A tyrosine on a helix of the target, an SGNH/GDSL family hydrolase from Cytophagia, offers a binder both an aromatic ring to lean against and a hydroxyl for hydrogen bonding. Around it lie loops bearing a mix of polar and hydrophobic side chains, and facing it is a 70-residue helical minibinder.

Target sequence: MRFLLLLLISSTAVAQSLTIEEKVKFLALGDSYTIGQSVPVAERWPMQFIDKLKKEKNFAADEPRIIATTGWRTDQLKAAIQNAAITTGTYNLVSLLIGVNNQYQGRSVDVYAQEFEELLQMAIDLAGSKERVFVLSIPDYGYTPFGKSNQTTISTQLDEFNRINKNITERKGVLYINITDISRLGLQDPELVAGDRLHPSGKMYKAWVERILSNDSIRYIKNIVTDVKKKKEEAMIQVYPNPLENILNVDGASSRELSFKLINMKGDVAFHERIRLPHICSTATLSAGLYQYVIQDNLGLVETGKLVKY

Starting binder: SEEEDMARFYELSRELFKALDSGSSRASELVAALRAIFRRMSPEAREILRTAFHQFFAGRGDEYVEEIAE

Predicted complex (target, then binder):
């Protein structure tokens, strides 16, 4: 009876984790803040994010897919995702950052709320779970040369849009990452704004990526099993017959060039060929006796064993 | 001041968007007002405004960008 109350407390703590699993297949959904208007491709935050995962965490990752265009509202992004006809399971990480153009164009906050929730559910479905989706808050262009003369209006309205998207995101159990505070440094550090005086620079995007990767709610899954499984498959090389007479078969799943050696009881290399599987060795000139075979590739020892020659 | 003109440009550009959405006859009046403000701007301010128009009017009114920035 009294222990049932403790179970209710634990259900409220579950709502905001993100899993990044190797091999990373990242889909970034948004607008100019995701396509990286006015910055080089390599400096766009999805590109910087994947680059840091590769270099700092030693993760294998595909290049990110970006579904984003300058000027898109929630409705345009939704249509673009639908038109892309993405098969579930293609991506294991999805981001969503959208709404600035809804704000600028004076679109209803009620319509934004409905369409943002639809988009978030689409992102969850595409990623396969809510733990593989994250949302970035809308940056504040009121802290740019373009927006500074209307900063109060812009910031107040974007705070409302961000209140809405944050509430929906957390209710759906998806990780919400605030980057709006970083964007509000754009007047005191002009290097955070691109040369167009409106969009984030590569430096700003770097700060967003650092904010994302410093989040304590991220779980990293390194795929060590794939490397072990690959070596295990290559170690299934068959060398036959044993005992052998004039021919020796070396067969297996490896596609790599291999070094095949037979070592006699004195430790001398009596036979050595570079081979690709399947291979037939001529052994007619080998003396009768016991041999050790050694198979290596450019990464080292693959397999060894013993043979008897008649 | 140029800061006051930037603030006014922002407000009028959003009104233009509403006028275009509703088919309002105010659109030509708003374009004329925006053009007058644009012509008073420094070269730097003009480039800022051109960028903002391409951002916010993308796929909607590239001809309005050209007309205002003329």
């Amino acid at each position: 009876m009294r222990f049932l109350l403790l179970l209710l407390i634990s259900s409220t703590a579950v709502a905001q984790s993100l899993t990044i699993e190797e091999k990373v297949k990242f889909l970034a959904l948004g607008d100019s803040y995701t396509i990286g208007q006015s910055v080089p491709v390599a400096e766009r935050w999805p590109m910087q994010f994947i680059d840091k995962l590769k270099k700092e965490k030693n993760f294998a990752a595909d290049e990110p897919r970006i579904i984003a265009t300058t000027g898109w509202r929630t409705d345009q992004l939704k249509a673009a995702i639908q038109n892309a006809a993405i098969t579930t399971g293609t991506y294991n990480l999805v981001s969503l950052l959208i709404g600035v153009n809804n704000q600028y164009q004076g679109r209803s906050v009620d319509v934004y709320a409905q369409e943002f929730e639809e988009l978030l559910q689409m992102a969850i479905d595409l990623a396969g779970s809510k733990e593989r989706v994250f949302v970035l808050s809308i940056p504040d262009y009121g802290y740019t040369p373009f927006g500074k003369s209307n900063q109060t209006t812009i910031s107040t309205q974007l705070d409302e849009f961000n209140r809405i998207n944050k509430n929906i995101t957390e209710r759906k159990g998806v990780l919400y990452i605030n980057i709006t505070d970083i964007s509000r440094l754009g007047l005191q550090d002009p290097e955070l704004v691109a040369g167009d005086r409106l969009h984030p620079s590569g430096k700003m995007y770097k700060a967003w990526v650092e904010r994302i990767l410093s989040n304590d709610s991220i779980r990293y899954i390194k795929n060590i099993v794939t490397d072990v499984k690959k070596k295990k498959e290559e170690a299934m090389i068959q060398v036959y017959p044993n005992p052998l007479e004039n021919i020796l078969n070396v067969d297996g799943a490896s596609s790599r060039e291999l070094s095949f050696k037979l070592i006699n009881m004195k430790g001398d290399v009596a036979f050595h060929e570079r081979i690709r599987l399947p291979h037939i060795c001529s052994t007619a000139t080998l003396s009768a006796g016991l041999y050790q075979y050694v198979i290596q590739d450019n990464l080292g020892l693959v397999e060894t064993g013993k043979l008897v020659k008649y | 001041s140029e800061e006051e003109d930037m603030a006014r440009f922002y407000e009028l550009s959003r009104e233009l968007f509403k006028a275009l959405d509703s088919g309002s006859s105010r659109a030509s009046e708003l374009v004329a007002a925006l053009r007058a403000i644009f012509r008073r701007m420094s070269p730097e301010a003009r480039e800022i405004l051109r960028t903002a128009f391409h951002q916010f009017f993308a796929g909607r009114g590239d001809e309005y960008v050209e007309e205002i920035a003329e």

That tyrosine is the target's Tyr104. Each step below alters the parent, meaning the best design so far. All structures are computed rather than measured, as is every verdict on whether a change strengthens, weakens or maintains binding.

## Step 1: R14I and A52I

What happens when isoleucine replaces both Arg14 and Ala52 of the binder? Arg14, on helix 1, lies against the target's Tyr104 and hydrogen-bonds to Gln157 and the backbone of Gln103 and Tyr104. Ala52, on helix 3, touches the target's Phe146.

The variant is predicted to bind far more weakly. Ile52 reaches the target's Phe146 and Leu198, but Ile14 only grazes Tyr104 and Gly106. The lost hydrogen bonds are a plausible cause, though bulk at position 52 may contribute.

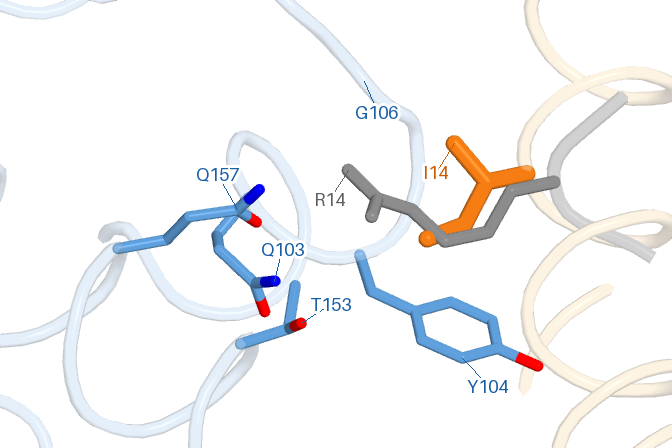
R14I is shown with the old side chain in gray, the new one in orange, and target residues including Gln103, Tyr104 and Gln157 in blue. In every panel, a dashed line is a polar contact in that particular model; the discussion ignores those that don't recur across predictions.

## Step 2: Y10L

Can leucine stand in for the binder's Tyr10? This helix 1 residue nestles among the target's Tyr104, Tyr141, Phe146, Asn150 and Ile154, and hydrogen-bonds to Gln103 and Tyr141.

Y10L scores far below the parent. Leucine retains only Phe146 and Asn150 as partners, suggesting that this pocket needs the ring's reach, its hydroxyl, or both.

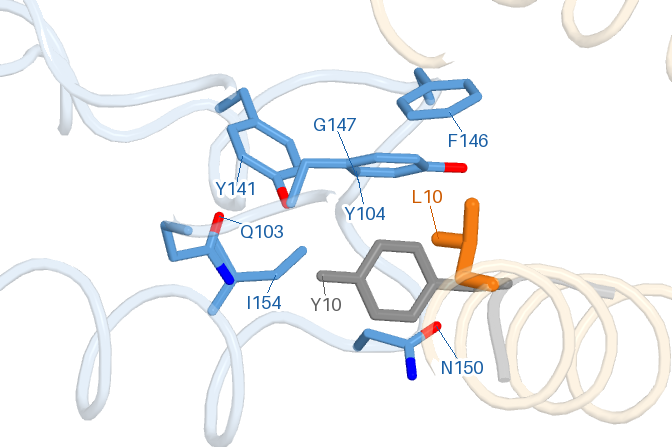
Y10L among the target's Gln103, Tyr104, Tyr141, Phe146 and Asn150.

## Step 3: Y10S and R14L

What if Y10S and R14L replace the binder's pocket-filling tyrosine and its neighboring arginine, which both contact the target's Gln103 and Tyr104?

Predicted binding is greatly reduced. The model cannot place this variant reliably, so there are no new contacts to interpret. Serine is probably too short for the pocket, and leucine's side chain cannot form hydrogen bonds.

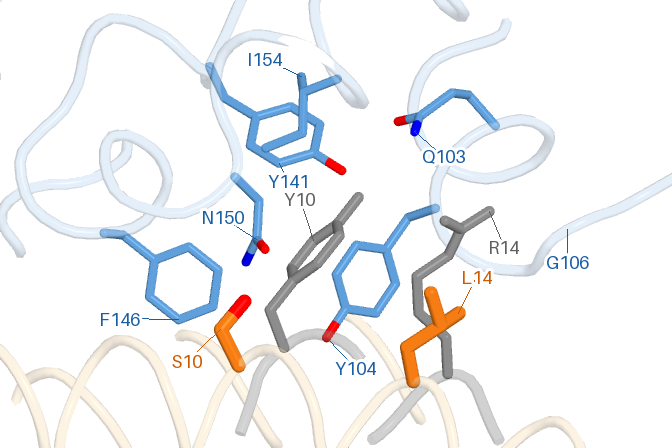
Y10S and R14L with the target's Gln103, Tyr104, Tyr141 and Phe146.

## Step 4: E3R

Does reversing a charge near the start of helix 1 matter? The binder's Glu3 makes a backbone hydrogen bond with the target's Ser149.

E3R is predicted to be harmless, but brings no gain and is set aside. Arg3 makes the same bond, which presumably depends little on the side chain.

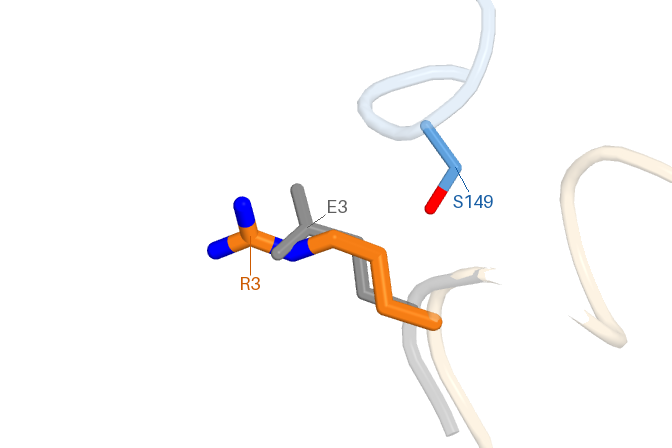
E3R beside the target's Ser149.

## Step 5: Q55S

How does a shorter polar residue fare in place of the binder's Gln55? From helix 3, the glutamine hydrogen-bonds to the target's Ser32, Asn101 and His199, and rests against Thr70, Leu198 and His199.

The Q55S design is predicted to bind more tightly and becomes the parent. Ser55 only skims the target's Gln37, Thr70, Gly71, Leu198 and His199, so the contacts do not explain the gain. Perhaps accommodating glutamine here costs more than its bonds repay.

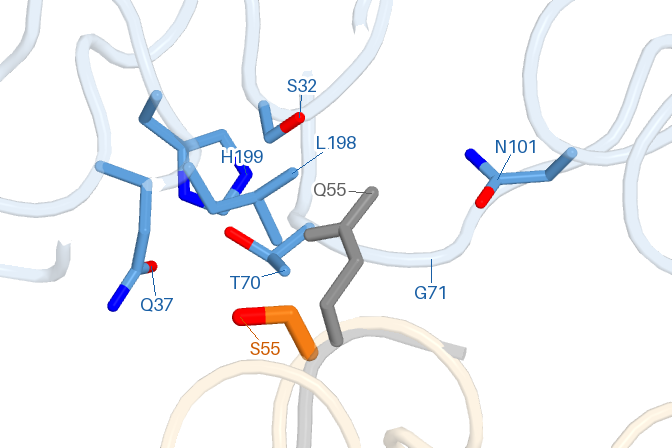
Q55S with the target's Ser32, Thr70, Asn101, Leu198 and His199.

## Step 6: D21E

What does a longer acid do at the binder's Asp21, which forms a salt bridge from helix 1 to the target's Arg107?

With D21E, predicted binding is essentially unchanged, and the parent stays. Glu21 bridges to the target's Arg73 as well as Arg107, but such charge pairs may be worth little where water competes for them.

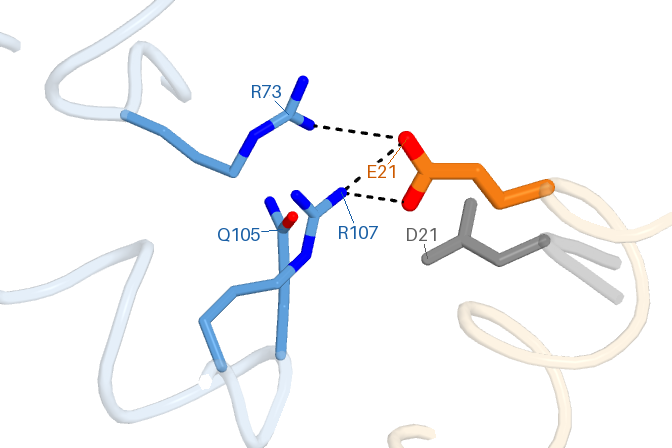
D21E near the target's Arg73, Gln105 and Arg107.

## Step 7: R14K and A52R

How does the binder respond to R14K together with A52R? Lysine keeps the charge of the arginine that bonds to the target's Gln103, Tyr104 and Gln157, while a long cation replaces the alanine against Phe146.

By the model, this variant is much less likely to bind, and no dependable arrangement of the complex emerges. Crowding at position 52 or lost bonds at position 14 could be responsible.

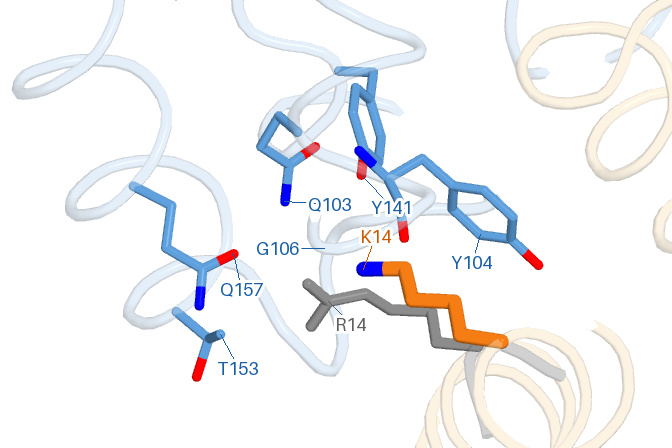
R14K, with the variant laid onto the parent's pose, near the target's Gln103, Tyr104 and Gln157.

## Step 8: R14L and T51R

What if an arginine leaves helix 1 and another appears on helix 3? R14L replaces the binder's link to the target's Gln103, Tyr104 and Gln157, and T51R replaces a threonine touching Asp196.

The pair scores far below the parent. Arg51 still touches the target's Asp196, while Leu14 merely leans on Gln105. Missing hydrogen bonds at position 14 are again a likely explanation, although neither change is tested alone.

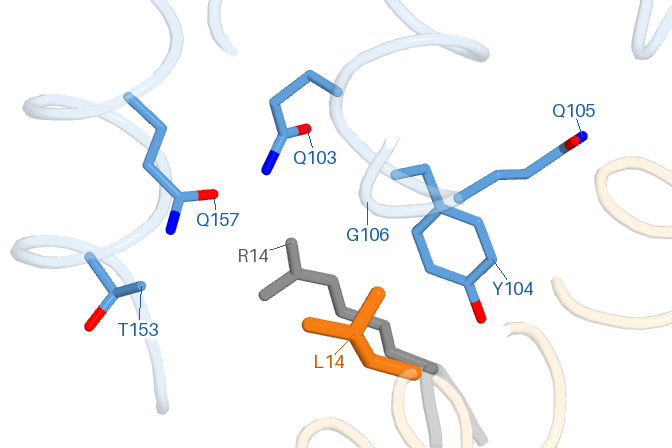
R14L beside the target's Gln103, Tyr104, Gln105 and Gln157.

## Step 9: A52G

Does the binder need the methyl group that Ala52 sets against the target's Phe146?

A52G scores about level with the parent and is not adopted here. Glycine only brushes the target's Phe146 and Leu198, so the methyl seems to contribute little.

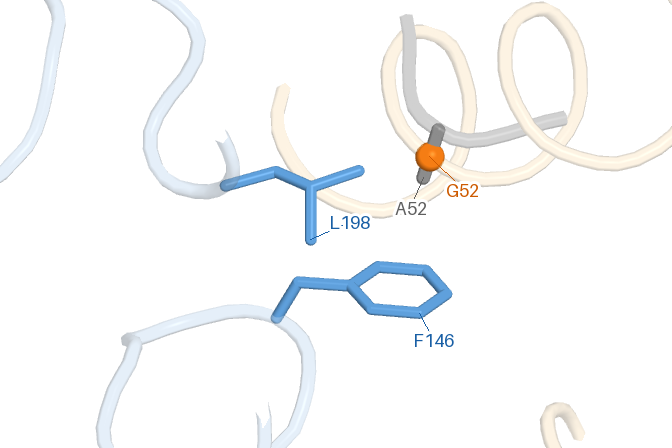
A52G next to the target's Phe146 and Leu198.

## Step 10: R14K and T51L

What comes of pairing R14K with T51L? The binder's Arg14 bonds to the target's Gln157 and the backbone of Gln103 and Tyr104, while its Thr51 sits against Asp196.

The combination is predicted to be very harmful. Leu51 still meets the target's Asp196, and Lys14 keeps Tyr104 and Gln157 but loses the backbone bonds. The binder's Glu3 also loses its bond to Ser149. Arginine's branched tip may supply hydrogen bonds that lysine cannot, though leucine beside an acid could share the blame.

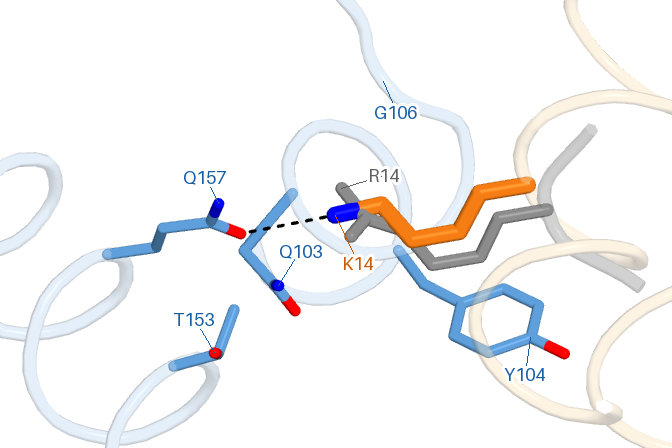
R14K with the target's Gln103, Tyr104 and Gln157.

## Step 11: S13A and F17Y

Suppose a hydroxyl moves along helix 1, through S13A and F17Y: what follows? The binder's Ser13 hydrogen-bonds to the target's Tyr104, and its Phe17 lies against Tyr104 and Gln105.

Predicted binding is sharply reduced. Tyr17 keeps the ring contacts and adds a hydrogen bond to Gln105, but Ala13 scarcely reaches Tyr104, and the binder's Glu3 lets go of Ser149. Either the missing serine hydroxyl or the fit of the larger residue might account for it.

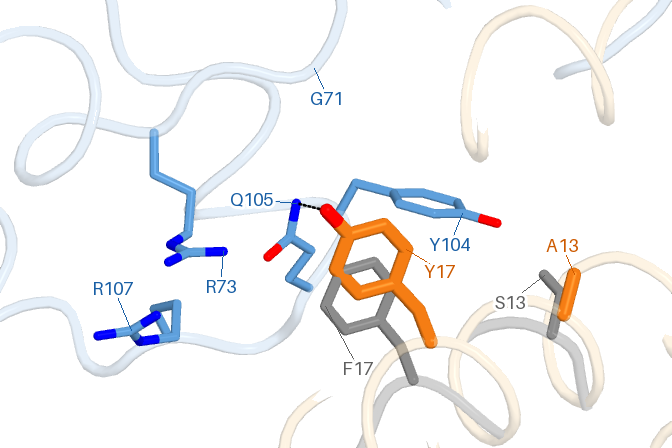
F17Y and S13A near the target's Tyr104, Gln105 and Arg107.

## Step 12: L49N and A52G

What happens when L49N and A52G together make helix 3 less hydrophobic? The binder's Leu49 and Ala52 both rest on the target's Phe146.

This design scores above the parent, and both changes carry forward. The new residues make only glancing contact with Phe146. Elsewhere, the binder's Ile48 gains the target's Pro145, its Thr51 trades packing against Asp196 for a bond to that residue's backbone, and its Ser13 loses the bond to Tyr104. Since A52G alone is neutral, L49N appears to matter, at least alongside glycine, perhaps by letting the helix settle differently.

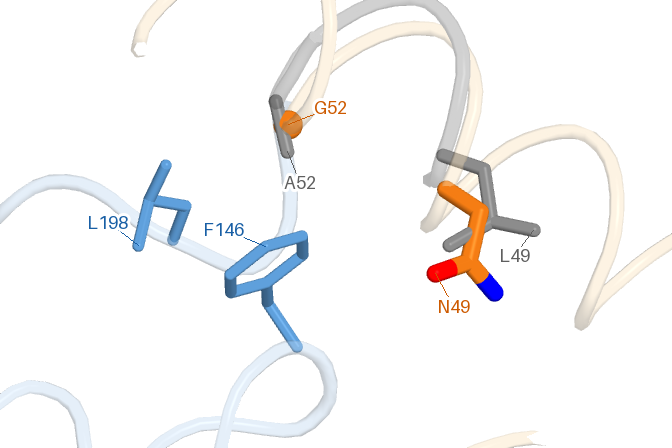
A52G and L49N beside the target's Phe146 and Leu198.

## Step 13: D21V

How much does the salt bridge between the binder's Asp21 and the target's Arg107 count?

D21V leaves predicted binding about the same, so aspartate stays. Valine has no lasting contact with the target. Together with D21E, this suggests the bridge is dispensable.

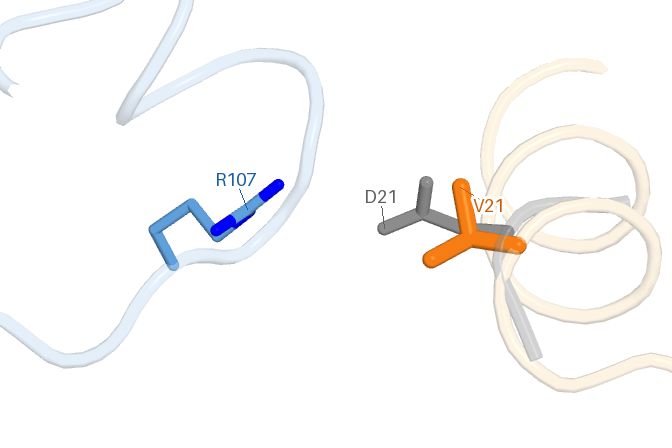
D21V near the target's Arg107.

## Step 14: A7E and I48Y

What do the larger side chains of A7E and I48Y do? The binder's Ala7 touches the target's Ser149 and makes a backbone hydrogen bond with Asn150, while its Ile48 fits against Pro145, Phe146 and Arg197.

The variant is predicted to bind more weakly. Glu7 keeps Ser149 but loses the Asn150 bond. Tyr48 keeps Pro145 and Arg197, adding a hydrogen bond to the latter, but gives up Phe146. Either loss could underlie the decline.

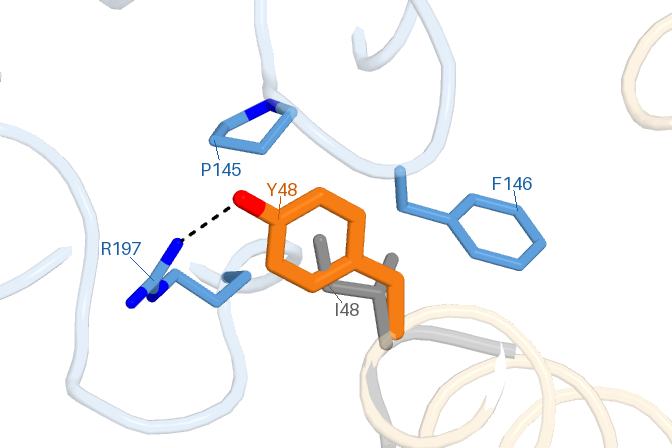
I48Y with the target's Pro145, Phe146 and Arg197.

## Step 15: E11R and A27V

Do E11R and A27V have any influence from outside the main interface? The binder's Glu11 just grazes the target's Asn150, and its Ala27, on helix 2, has no consistent target partner.

The pair is predicted to be harmless, without displacing the parent. Neither new residue holds a contact with the target, which probably explains the indifference, even though the binder's Ala7 loses its bond to Asn150.

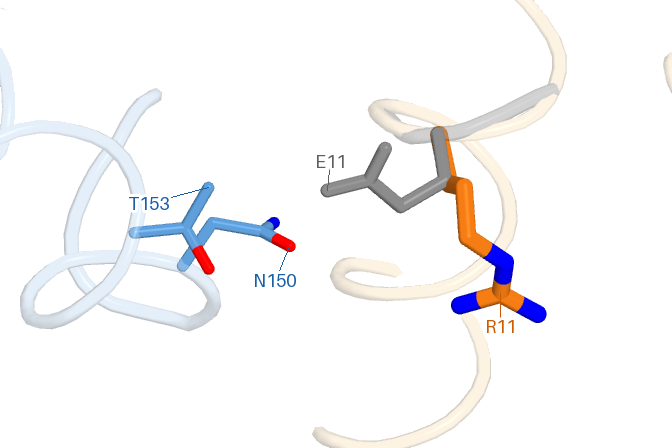
E11R near the target's Asn150 and Thr153.

## Step 16: T51N and A58G

What is the effect of combining T51N with A58G? The binder's Thr51 hydrogen-bonds to the backbone of the target's Asp196, and its Ala58, in a loop, lightly brushes Thr70 and Gly71.

Predicted binding is improved, and both changes are kept. Asn51 preserves the backbone bond and also lies against Asp196, Gly58 makes no persistent contact, and the binder's Ser55 gains a hydrogen bond to the target's His199. A snugger asparagine, a more flexible loop, or both may be at work.

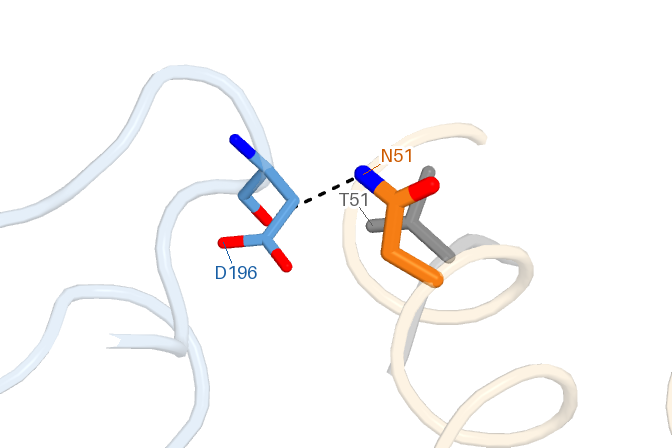
T51N beside the target's Asp196.

## What this target wants

The best design overall comes from step 16. It carries L49N, T51N, A52G, Q55S and A58G, scores far above the start, and has a confidently predicted interface.

Final binder: SEEEDMARFYELSRELFKALDSGSSRASELVAALRAIFRRMSPEAREINRNGFHSFFGGRGDEYVEEIAE

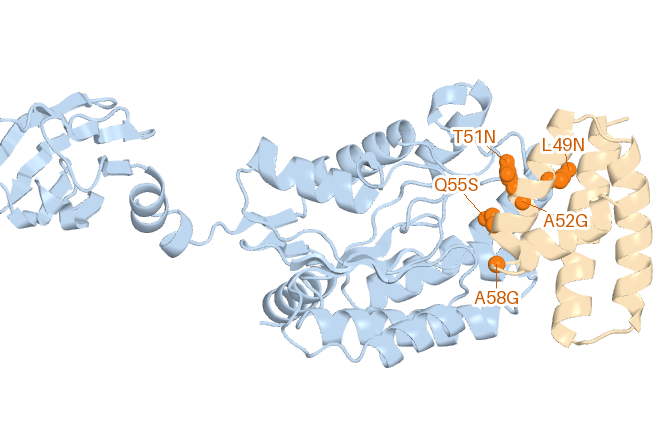
The whole final complex, with the target in pale blue, the binder in pale orange, and side chains that differ from the start as orange spheres.

On the binder's helix 1, the predictions favor tyrosine at position 10, filling the pocket by the target's Tyr104, Tyr141 and Phe146. They also favor arginine at 14, bonded to the backbone of Gln103 and Tyr104. Every variant lacking that arginine scores far lower, even with lysine, though each carries a second change. Ser13 and Phe17 are best retained as a pair.

Along the binder's helix 3, the predictions favor compact polar residues and glycine: asparagine at 49 with glycine at 52, serine at 55 near the target's His199, and asparagine at 51 against Asp196, accompanied by glycine at loop position 58. Hydrophobic contact comes from the binder's Ile48, Phe56 and Phe57, and its Glu44 pairs with the target's Arg197, though those last three binder positions are never varied.

By the model, a designer should avoid shrinking Tyr10, replacing Arg14, or enlarging positions 7 and 48 together. Bulky residues at 51 and 52 remain uncertain, because they appear only alongside changes to Arg14. Positions 3, 11, 21 and 27 accept the substitutions tried with little effect on predicted binding.